The target is a response regulator receiver protein from Nitrospirota, possibly one domain of a longer chain, and the binder is a nanobody numbered straight along its sequence.

Target: MINEALLKTLTVLYVEDNDLVKRMLTKFLRRRVGNIYDKSNGKEGLDVYVKHQDEIDVVITGIEMPIMSGKEMIERIFEIDQFQPIIITTACRDEEHTSDKVCKNVIKPINEDDLLESIIYCVEKRVSQEISSNVSLAEHV

Starting nanobody: EVQLVESGGGLVQAGESLRLSCAASGSTSPLFFAGWYRQPPGKQREGVAAILSDGKTHYAESVKGRFAISKANAKNTVYLQMNSLRPEDTAVYYCKVYAPRNRYWGQGTQVTVSS

Predicted structure:
């Protein structure tokens, strides 16, 4: 059971270099979440993240992208907020295309309902991590 | 834009109870995730309790069994019931909520527990 009302409160940053894949999934996500930024490479994704970090609830990103890879973008984002919910989308299960530091690694082809459940899970996990770790400096309002 | 107002803080003696409230205004959606955090004197802000969209709760070990978080969706309000207060619970208490397009913090409410 997908909490549609909760999804409508969330802002997603989606980074994908394949234009057709990006358009298809962005269209799906735009109908389901409250706001979405879609970008084509890690540099554009990072630029938007820095500008809107207080708004972005989840980053969804591929790994192999031109200009800046997903792995490099993720590293830069974690320097800003080590608890940022990140979901990797990948066709490959190996260590070069996944990370144990992100909330979820989603193997393509993407099941749309599973992706929505992963978004909710990662946002909830972020909250529990803030309580158990006593490290909330990334939110220094 | 959402604004949060915490209330219910004050000066109490050890062993007494307080109930903090955090009311969200400007949101038409229910509060989905909410938490309480505190900043003790001279220390960094730390997590205290959270309530998730499904009603599950999480507590810092130092308050488990003494504090209870709850929410009233009809009022867009989150509560923290603090029982058996100790001097080490002295802090500014902040609420944090997830609401449309962002995460919001309240201004803080002071809780002082004297021995």
């Amino acid at each position: 059971m997908i909490n549609e009302a909760l999804l409508k409160t969330l802002t997603v940053l989606y980074v994908e270099d394949n234009d057709l894949v990006k358009r298809m999934l962005t269209k799906f996500l735009r109908r389901r979440v409250g706001n979405i930024y879609d970008k084509s490479n890690g540099k554009e994704g990072l630029d938007v993240y820095v500008k809107h970090q207080d708004e972005i609830d989840v980053v969804i990103t591929g790994i192999e992208m031109p200009i800046m890879s997903g792995k490099e973008m993720i590293e830069r984002i974690f320097e800003i907020d080590q608890f940022q919910p990140i979901i990797i989308t990948t066709a490959c299960r190996d260590e070069e295309h996944t990370s144990d530091k992100v909330c979820k690694n989603v193997i393509k082809p993407i099941n749309e309902d599973d992706l929505l459940e992963s978004i909710i899970y990662c946002v909830e996990k972020r909250v529990s991590q803030e309580i158990s770790s006593n490290v909330s400096l990334a939110e220094h309002v | 834009e959402v604004q949060l107002v915490e209330s219910g803080g004050g000066l109490v003696q050890a062993g007494e109870s307080l109930r903090l409230s955090c009311a969200a205004s400007g949101s038409t959606s229910p509060l989905f995730f909410a938490g309480w955090y505190r900043q003790p004197p001279g220390k960094q802000r730390e997590g205290v309790a959270a309530i998730l969209s499904d009603g599950k709760t999480h507590y810092a070990e130092s308050v488990k069994g003494r504090f209870a978080i709850s929410k009233a969706n009809a009022k867009n309000t989150v509560y923290l019931q603090m029982n058996s207060l100790r001097p080490e619970d002295t802090a500014v208490y902040y609420c944090k909520v997830y609401a449309p397009r962002n995460r919001y913090w309240g201004q803080g409410t002071q809780v002082t527990v004297s021995s």

Every structure and every effect below comes from a structure prediction model's view of the interface; nothing here was measured.

Step 1 made three replacements in the starting design: L52->N in CDR2, and K96->Y and N102->Y in CDR3. L52 lay against E124 and V127 on a target helix. K96 formed a salt bridge with the target's E130, though it also sat near the like-charged R126, and N102 only brushed D54. Toward the target, the triple variant was predicted to be much the weaker binder, so the starting design remained the working design. The model found no arrangement it trusted, so there are no new contacts to read. One plausible reason is that tyrosine at 96 cannot supply the positive charge that faced E130.

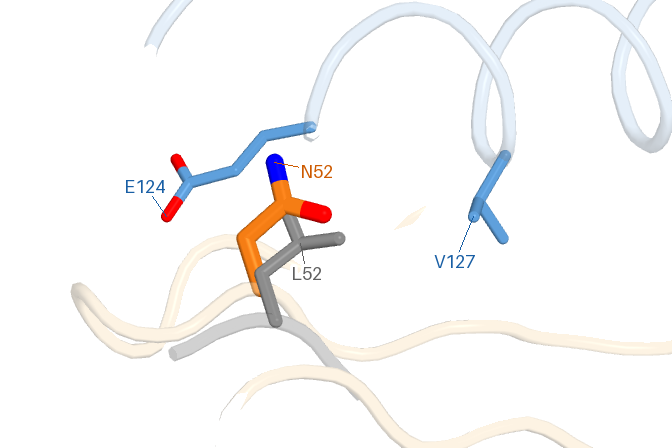
Close-up of L52->N, with the old side chain in gray, the new one in orange, and target residues E124 and V127 in blue. Each close-up shows one of several predicted models, with close polar atoms joined by dashes; the text goes by what most predictions agree on, which may be fewer bonds.

Step 2 combined F32->Y in CDR1 with K96->T and P100->N in CDR3. F32 rested on the target's A5, L6 and T9, K96 paired with E130, and P100 made slight contact with T9. With these in place, predicted binding fell sharply, and the working design was kept. Again no reliable placement emerged. F32->Y is a mild change that keeps the aromatic ring, so the lost charge at 96 may have mattered more, but the set can't be split.

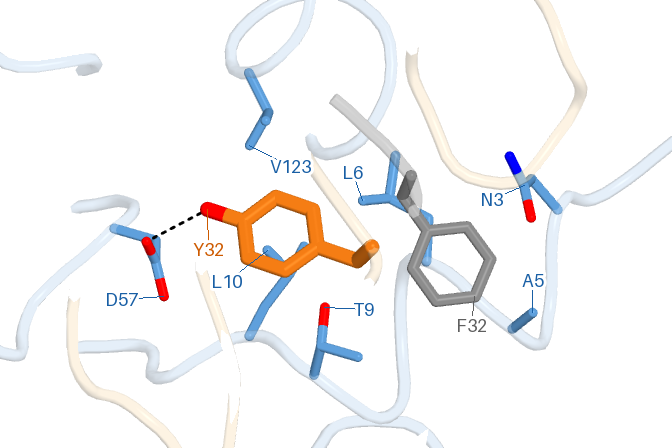
Close-up of F32->Y near target residues N3, A5, L6, T9, L10, D57 and V123.

Step 3 changed two CDR2 residues, A50->I and S53->N. A50 was a small side chain against the target's I131, and S53 hydrogen-bonded to E124. The pair appeared, in the prediction, to impair binding to the target badly, and the working design didn't change. The model could not place the variant with confidence. Isoleucine is much bulkier than alanine, so crowding near I131 is a reasonable guess.

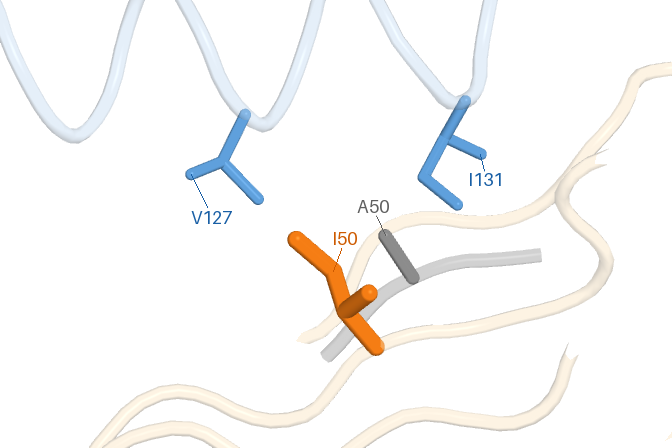
Close-up of A50->I near target residues V127 and I131.

Step 4 brought in L52->R in CDR2 with K96->I and Y98->D in CDR3. L52 sat on E124 and V127, K96 bridged to E130, and Y98 covered V127. For the binder in complex with the target, this was predicted to be a strongly affinity-reducing change, and it was not carried forward. No dependable interface was modelled. Two side chains that had rested on V127 became charged, which probably suits that hydrophobic residue poorly.

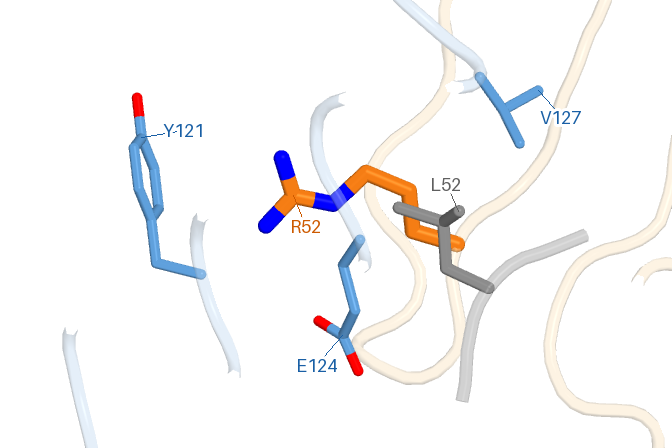
Close-up of L52->R near target residues Y121, E124 and V127.

Step 5 stayed within CDR3: K96->Y, Y98->W and R103->N. K96 held E130, and Y98 lay on V127. R103's side chain hydrogen-bonded to the backbone of Q53 and I56, with the like-charged R126 nearby. K96->Y with Y98->W and R103->N — call: much worse, as predicted. The working design stood, and the variant had no trustworthy pose. Tryptophan kept an aromatic group at 98, so the loss of two positive charges, one of them paired with E130, seems the likelier problem.

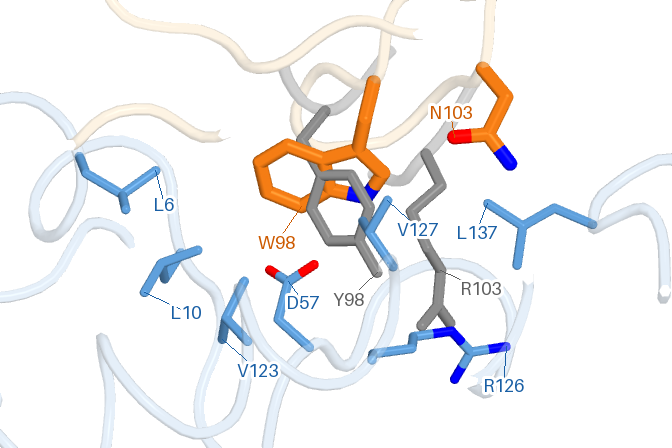
Close-up of Y98->W and R103->N near target residues L6, L10, D57, V123, R126, V127 and L137.

Step 6 put F33->K in CDR1 together with R101->L and R103->T in CDR3. F33 was set among L6, V123, E124 and V127. R101 had a salt bridge with E55 and a backbone-to-backbone hydrogen bond with T9, while R103 reached the backbone of Q53 and I56. In this variant, recognition of the target was predicted to be far poorer than in the working design, which was retained. The model did not settle on a binding arrangement. A charged lysine among L6, V123 and V127 is a likely mismatch.

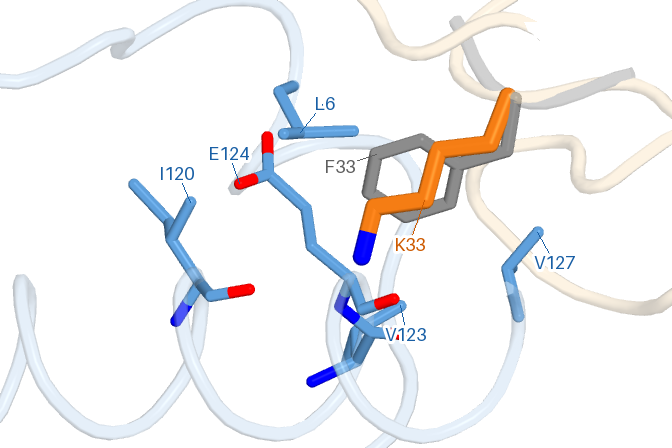
Close-up of F33->K, laid onto the earlier design's pose, near target residues L6, I120, V123, E124 and V127.

Step 7 replaced two neighbors in CDR1, F32->I and F33->W, plus A99->P in CDR3. F32 touched A5, L6 and T9, F33 covered L6, V123, E124 and V127, and A99 just met T9. The variant was built from the working design, and toward the target it was predicted to be neither clearly stronger nor weaker, so it was not adopted. I32 kept A5 and L6, W33 kept only V127, and P99 settled against T9. S53 gained a hydrogen bond to N3, but K96 lost its bridge to E130 and R101 its backbone bond to T9. The contacts don't explain why so much rearrangement came out level.

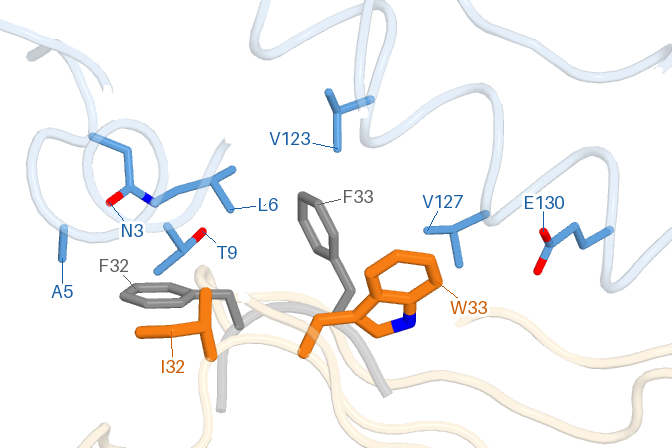
Close-up of F33->W and F32->I near target residues N3, A5, L6, T9, V123, V127 and E130.

Step 8 tried S29->W in CDR1, L52->N in CDR2 and N102->L in CDR3. S29 had no stable contact with the target, L52 rested on E124 and V127, and N102 skimmed D54. With the three in place, predicted binding fell, and the working design was left alone. W29 did find A5, K8 and T9, and P100 moved onto T9. However, N52 kept E124 and lost V127, L102 touched nothing lasting, and R101's backbone bond to T9 disappeared. Polar asparagine is probably a poor partner for V127.

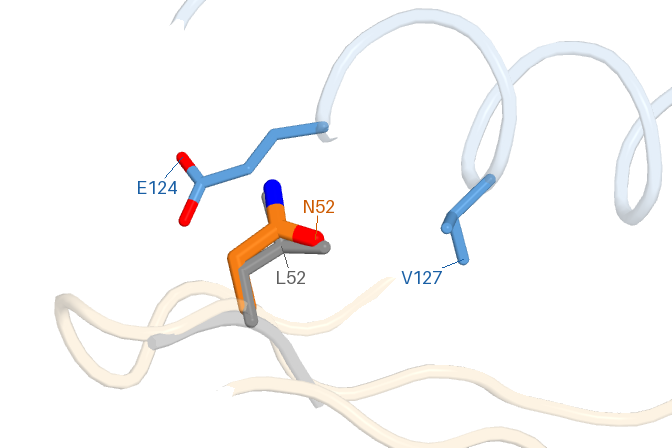
Close-up of L52->N near target residues E124 and V127.

Step 9 combined F33->I in CDR1, A50->G in CDR2 and N102->S in CDR3. F33 sat against L6, V123, E124 and V127, A50 against I131, and N102 near D54. Together they appeared, in the prediction, to improve binding to the target, and the variant became the working design. I33 kept L6, E124 and V127, while G50 made only light contact with V127 and I131. S53 added a hydrogen bond from its backbone to E124, and P100 moved onto T9. S102 made no steady contact, and R101 lost its backbone bond to T9. Isoleucine may suit this spot by staying hydrophobic with less bulk.

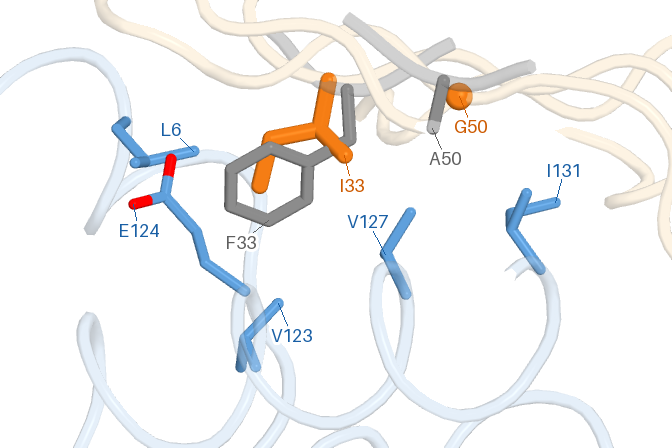
Close-up of F33->I and A50->G near target residues L6, V123, E124, V127 and I131.

Step 10 carried F32->Q in CDR1, S53->T in CDR2 and S102->G in CDR3. F32 touched A5, L6 and T9, S53 hydrogen-bonded to E124 through both backbone and side chain, and S102 had no steady partner. For the binder in complex with the target, this was predicted to be an affinity-enhancing change, and it was carried forward. Q32 held all three of F32's contacts, and T53 exchanged E124 for a hydrogen bond to N3. G102 and R101 formed backbone-to-backbone hydrogen bonds with T9 and K8, and Y98 spread onto T9 and L10. The fuller CDR3 contact may account for the gain, though no single replacement can claim it.

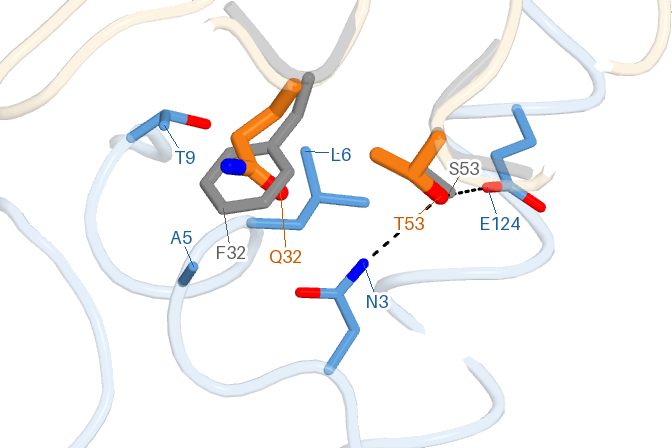
Close-up of F32->Q and S53->T near target residues N3, A5, L6, T9 and E124.

Step 11 paired H58->V in CDR2 with P100->G in CDR3. H58 hydrogen-bonded to S128 and lay against S128 and I131, while P100 lightly met K8 and T9. H58->V with P100->G — call: better, as predicted, and this became the working design. V58 gave up the hydrogen bond but still covered S128 and I131, and G100 stayed in loose contact with A5, K8 and T9. Q32 picked up a hydrogen bond to N3, and T53's backbone now bonded to E124. Valine's hydrophobic side chain probably suits I131.

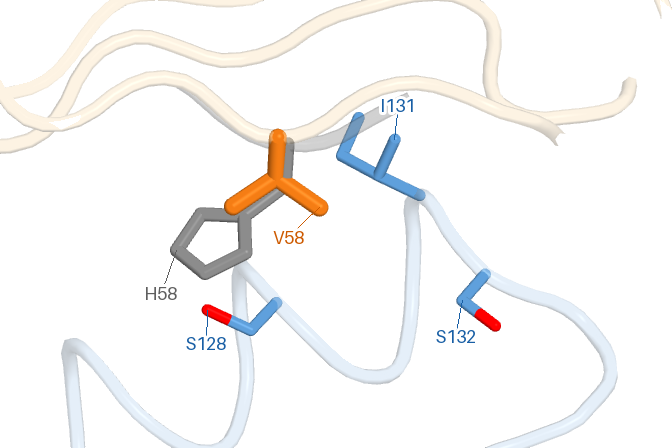
Close-up of H58->V near target residues S128, I131 and S132.

Step 12 tested L52->I in CDR2 and G102->A in CDR3. L52 covered E124 and V127, and G102 ran close to K8 and T9. In this variant, recognition of the target was predicted to be poorer than in the working design, which stayed in place. I52 kept E124 but lost V127, and A102 touched the same residues as before. I33 also came away from E124, and V58 from S128. Isoleucine is as hydrophobic as leucine but shaped differently, which may be why V127 was no longer covered.

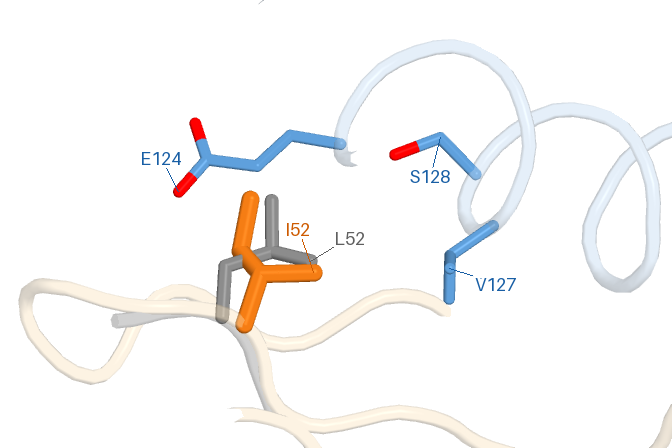
Close-up of L52->I near target residues E124, V127 and S128.

Step 13 took T53->Y in CDR2 with Y98->I and R101->S in CDR3. T53 sat on L6 and hydrogen-bonded to E124, and Y98 spanned L6, T9, L10, V123 and V127. R101 lay on G34 and its side chain bonded to that residue's backbone. The variant was built from the working design, and toward the target it was predicted to be far the weaker binder, so it was dropped. Y53 merely grazed N3, I98 kept only T9, and S101 fell back to light contact with K8 and T9. Isoleucine and serine are smaller than the residues they replaced, and probably could not span the same ground.

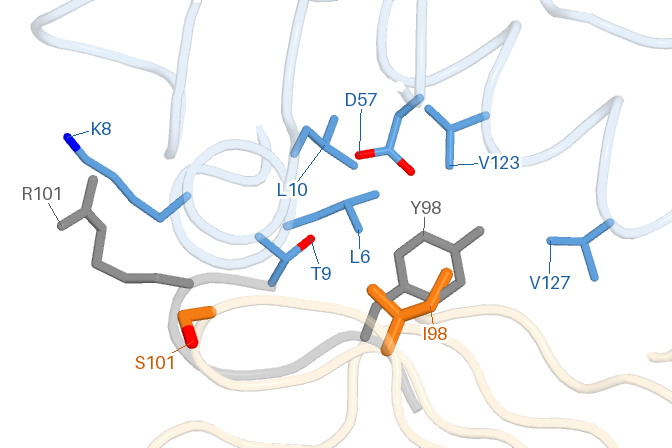
Close-up of Y98->I and R101->S near target residues L6, K8, T9, L10, D57, V123 and V127.

Step 14 placed G50->N in CDR2 and G102->Y in CDR3. G50 barely met I131, and G102 was near K8 and T9. With both in place, predicted binding fell, and the working design was unchanged. N50 actually gained contacts, lying on V127 and I131 and hydrogen-bonding to V127's backbone, while Y102 added nothing new. Elsewhere I33 lost E124, L52 lost V127, and T53 lost its backbone bond to E124. The added bulk at 50 may have disturbed those neighbors.

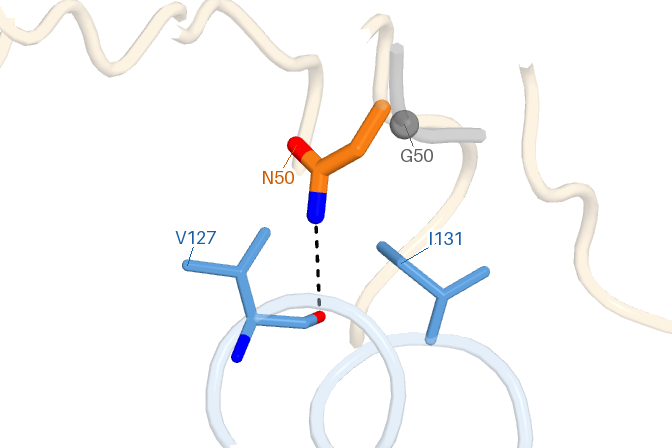
Close-up of G50->N near target residues V127 and I131.

Step 15 joined Q32->E in CDR1, G50->A in CDR2 and A99->Y in CDR3. Q32 hydrogen-bonded to N3 and rested on A5 and L6, G50 was close to I131, and A99 just reached T9. The set appeared to have roughly no effect on predicted binding to the target, so the working design carried on. E32 repeated Q32's contacts, A50 settled on I131, and Y99 still only reached T9. Glutamate is close to glutamine in size, which fits the unchanged contacts at 32.

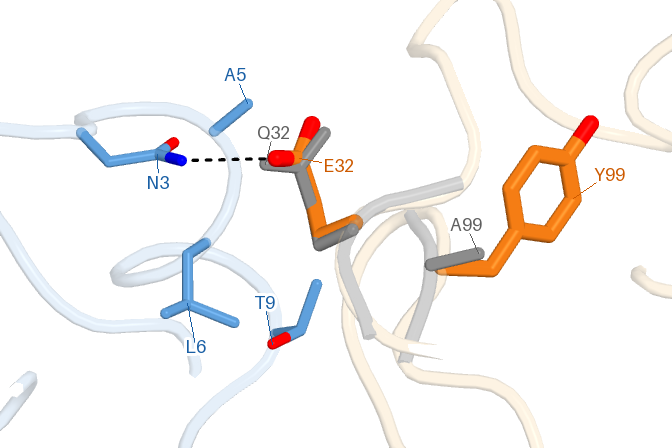
Close-up of Q32->E and A99->Y near target residues N3, A5, L6 and T9.

Step 16 included Y59->P in CDR2 with K96->I and G102->D in CDR3. Y59 had slight contact with I131, K96 bridged to E130, and G102 was near K8 and T9. For the binder in complex with the target, this was predicted to be a strongly affinity-reducing change, and it was set aside. The whole binder shifted on the target. P59 and I96 had no steady contacts, D102 ended up near H140, and Y37 lost its hydrogen bond to E130. Isoleucine's lack of charge at 96 is a likely contributor.

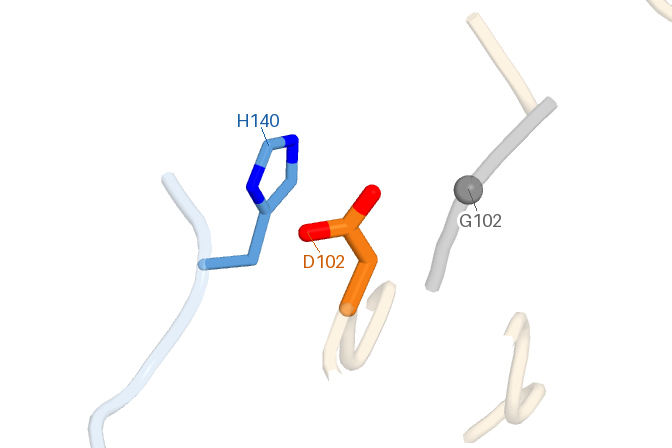
Close-up of G102->D near target residue H140, with the old binder laid onto the new pose.

Step 17 used T53->M and Y59->E in CDR2 and G102->N in CDR3. T53 touched L6 and hydrogen-bonded to E124 through backbone and side chain, Y59 brushed I131, and G102 met K8 and T9. T53->M with Y59->E and G102->N — call: much worse, as predicted, and the working design held. M53 reached N3, L6, I120 and E124 but kept only the backbone bond to E124. E59 was still marginal, and N102 touched nothing steady. Y98 lost L6 and T9, which may have outweighed methionine's extra contact.

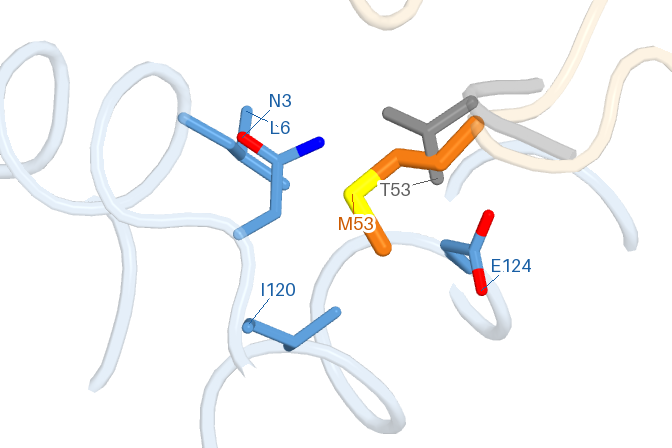
Close-up of T53->M near target residues N3, L6, I120 and E124.

Step 18 exchanged Q32->N in CDR1, Y59->M in CDR2 and R103->Y in CDR3. Q32 bonded to N3 and lay on A5 and L6, and Y59 was at the edge of I131. R103 had a salt bridge with D57 and side-chain hydrogen bonds to the backbone of D54 and E55. In this variant, recognition of the target was predicted to be far poorer than in the working design, which was not replaced. N32 kept A5 and L6 but lost N3, M59 changed little, and Y103 kept only the bond to D54's backbone. Tyrosine lacks the positive charge needed to pair with D57.

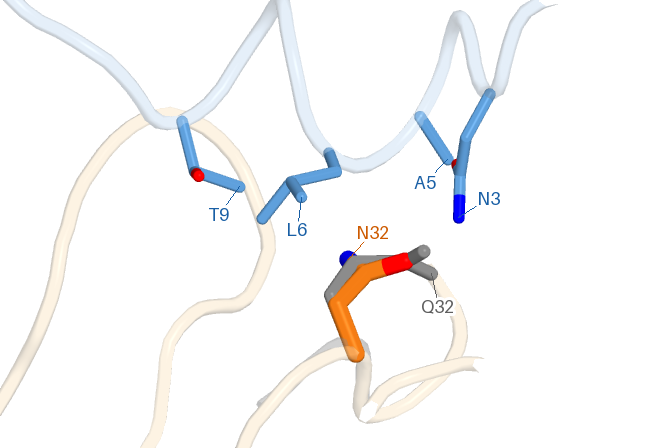
Close-up of Q32->N near target residues N3, A5, L6 and T9.

The best design overall was the one from step 11, predicted to be far better than the start. It carries F32->Q, F33->I, A50->G, S53->T, H58->V, P100->G and N102->G.

Final nanobody: EVQLVESGGGLVQAGESLRLSCAASGSTSPLQIAGWYRQPPGKQREGVAGILTDGKTVYAESVKGRFAISKANAKNTVYLQMNSLRPEDTAVYYCKVYAGRGRYWGQGTQVTVSS

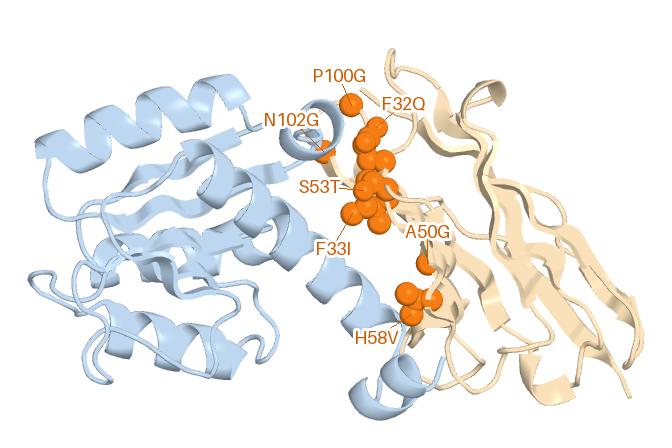
The whole final complex, with the target in pale blue, the binder in pale orange, and the side chains that differ from the start as orange spheres.

Every step bundled replacements, so what follows is what the predictions favor, not proof for any one residue.

The center of the interface wants hydrophobic side chains of the right size. At 33, isoleucine was in a winning set, tryptophan came out level, and lysine was in a set that did far worse. Leucine at 52 was never bettered: asparagine, arginine and isoleucine all came in losing sets. Tyrosine at 98 spans L6, T9, L10, V123 and V127, and the sets with aspartate, tryptophan or isoleucine there all fell far behind. Valine at 58 looks suited to S128 and I131.

The rim wants positive charge facing the target's acidic residues. K96 pairs with E130 and R103 with D57, and every set that removed either did far worse. Step 7 adds some doubt for K96, since its bridge vanished from the model without a clear loss. R101 also looks worth keeping, as both sets that replaced it did far worse.

Small or polar residues fit elsewhere. Position 50 favors glycine or alanine, with isoleucine and asparagine best avoided. Threonine at 53 bonds to E124, while the sets with asparagine, tyrosine or methionine lost ground. Position 32 is more tolerant: glutamine works and glutamate looked equivalent, but asparagine lost the bond to N3. Glycine at 102 is the safest choice, since every later set that replaced it was predicted to be worse.

Finally, more contact isn't automatically better. N50 and M53 both gained contacts in sets that were predicted to lose, so check what the neighboring residues give up.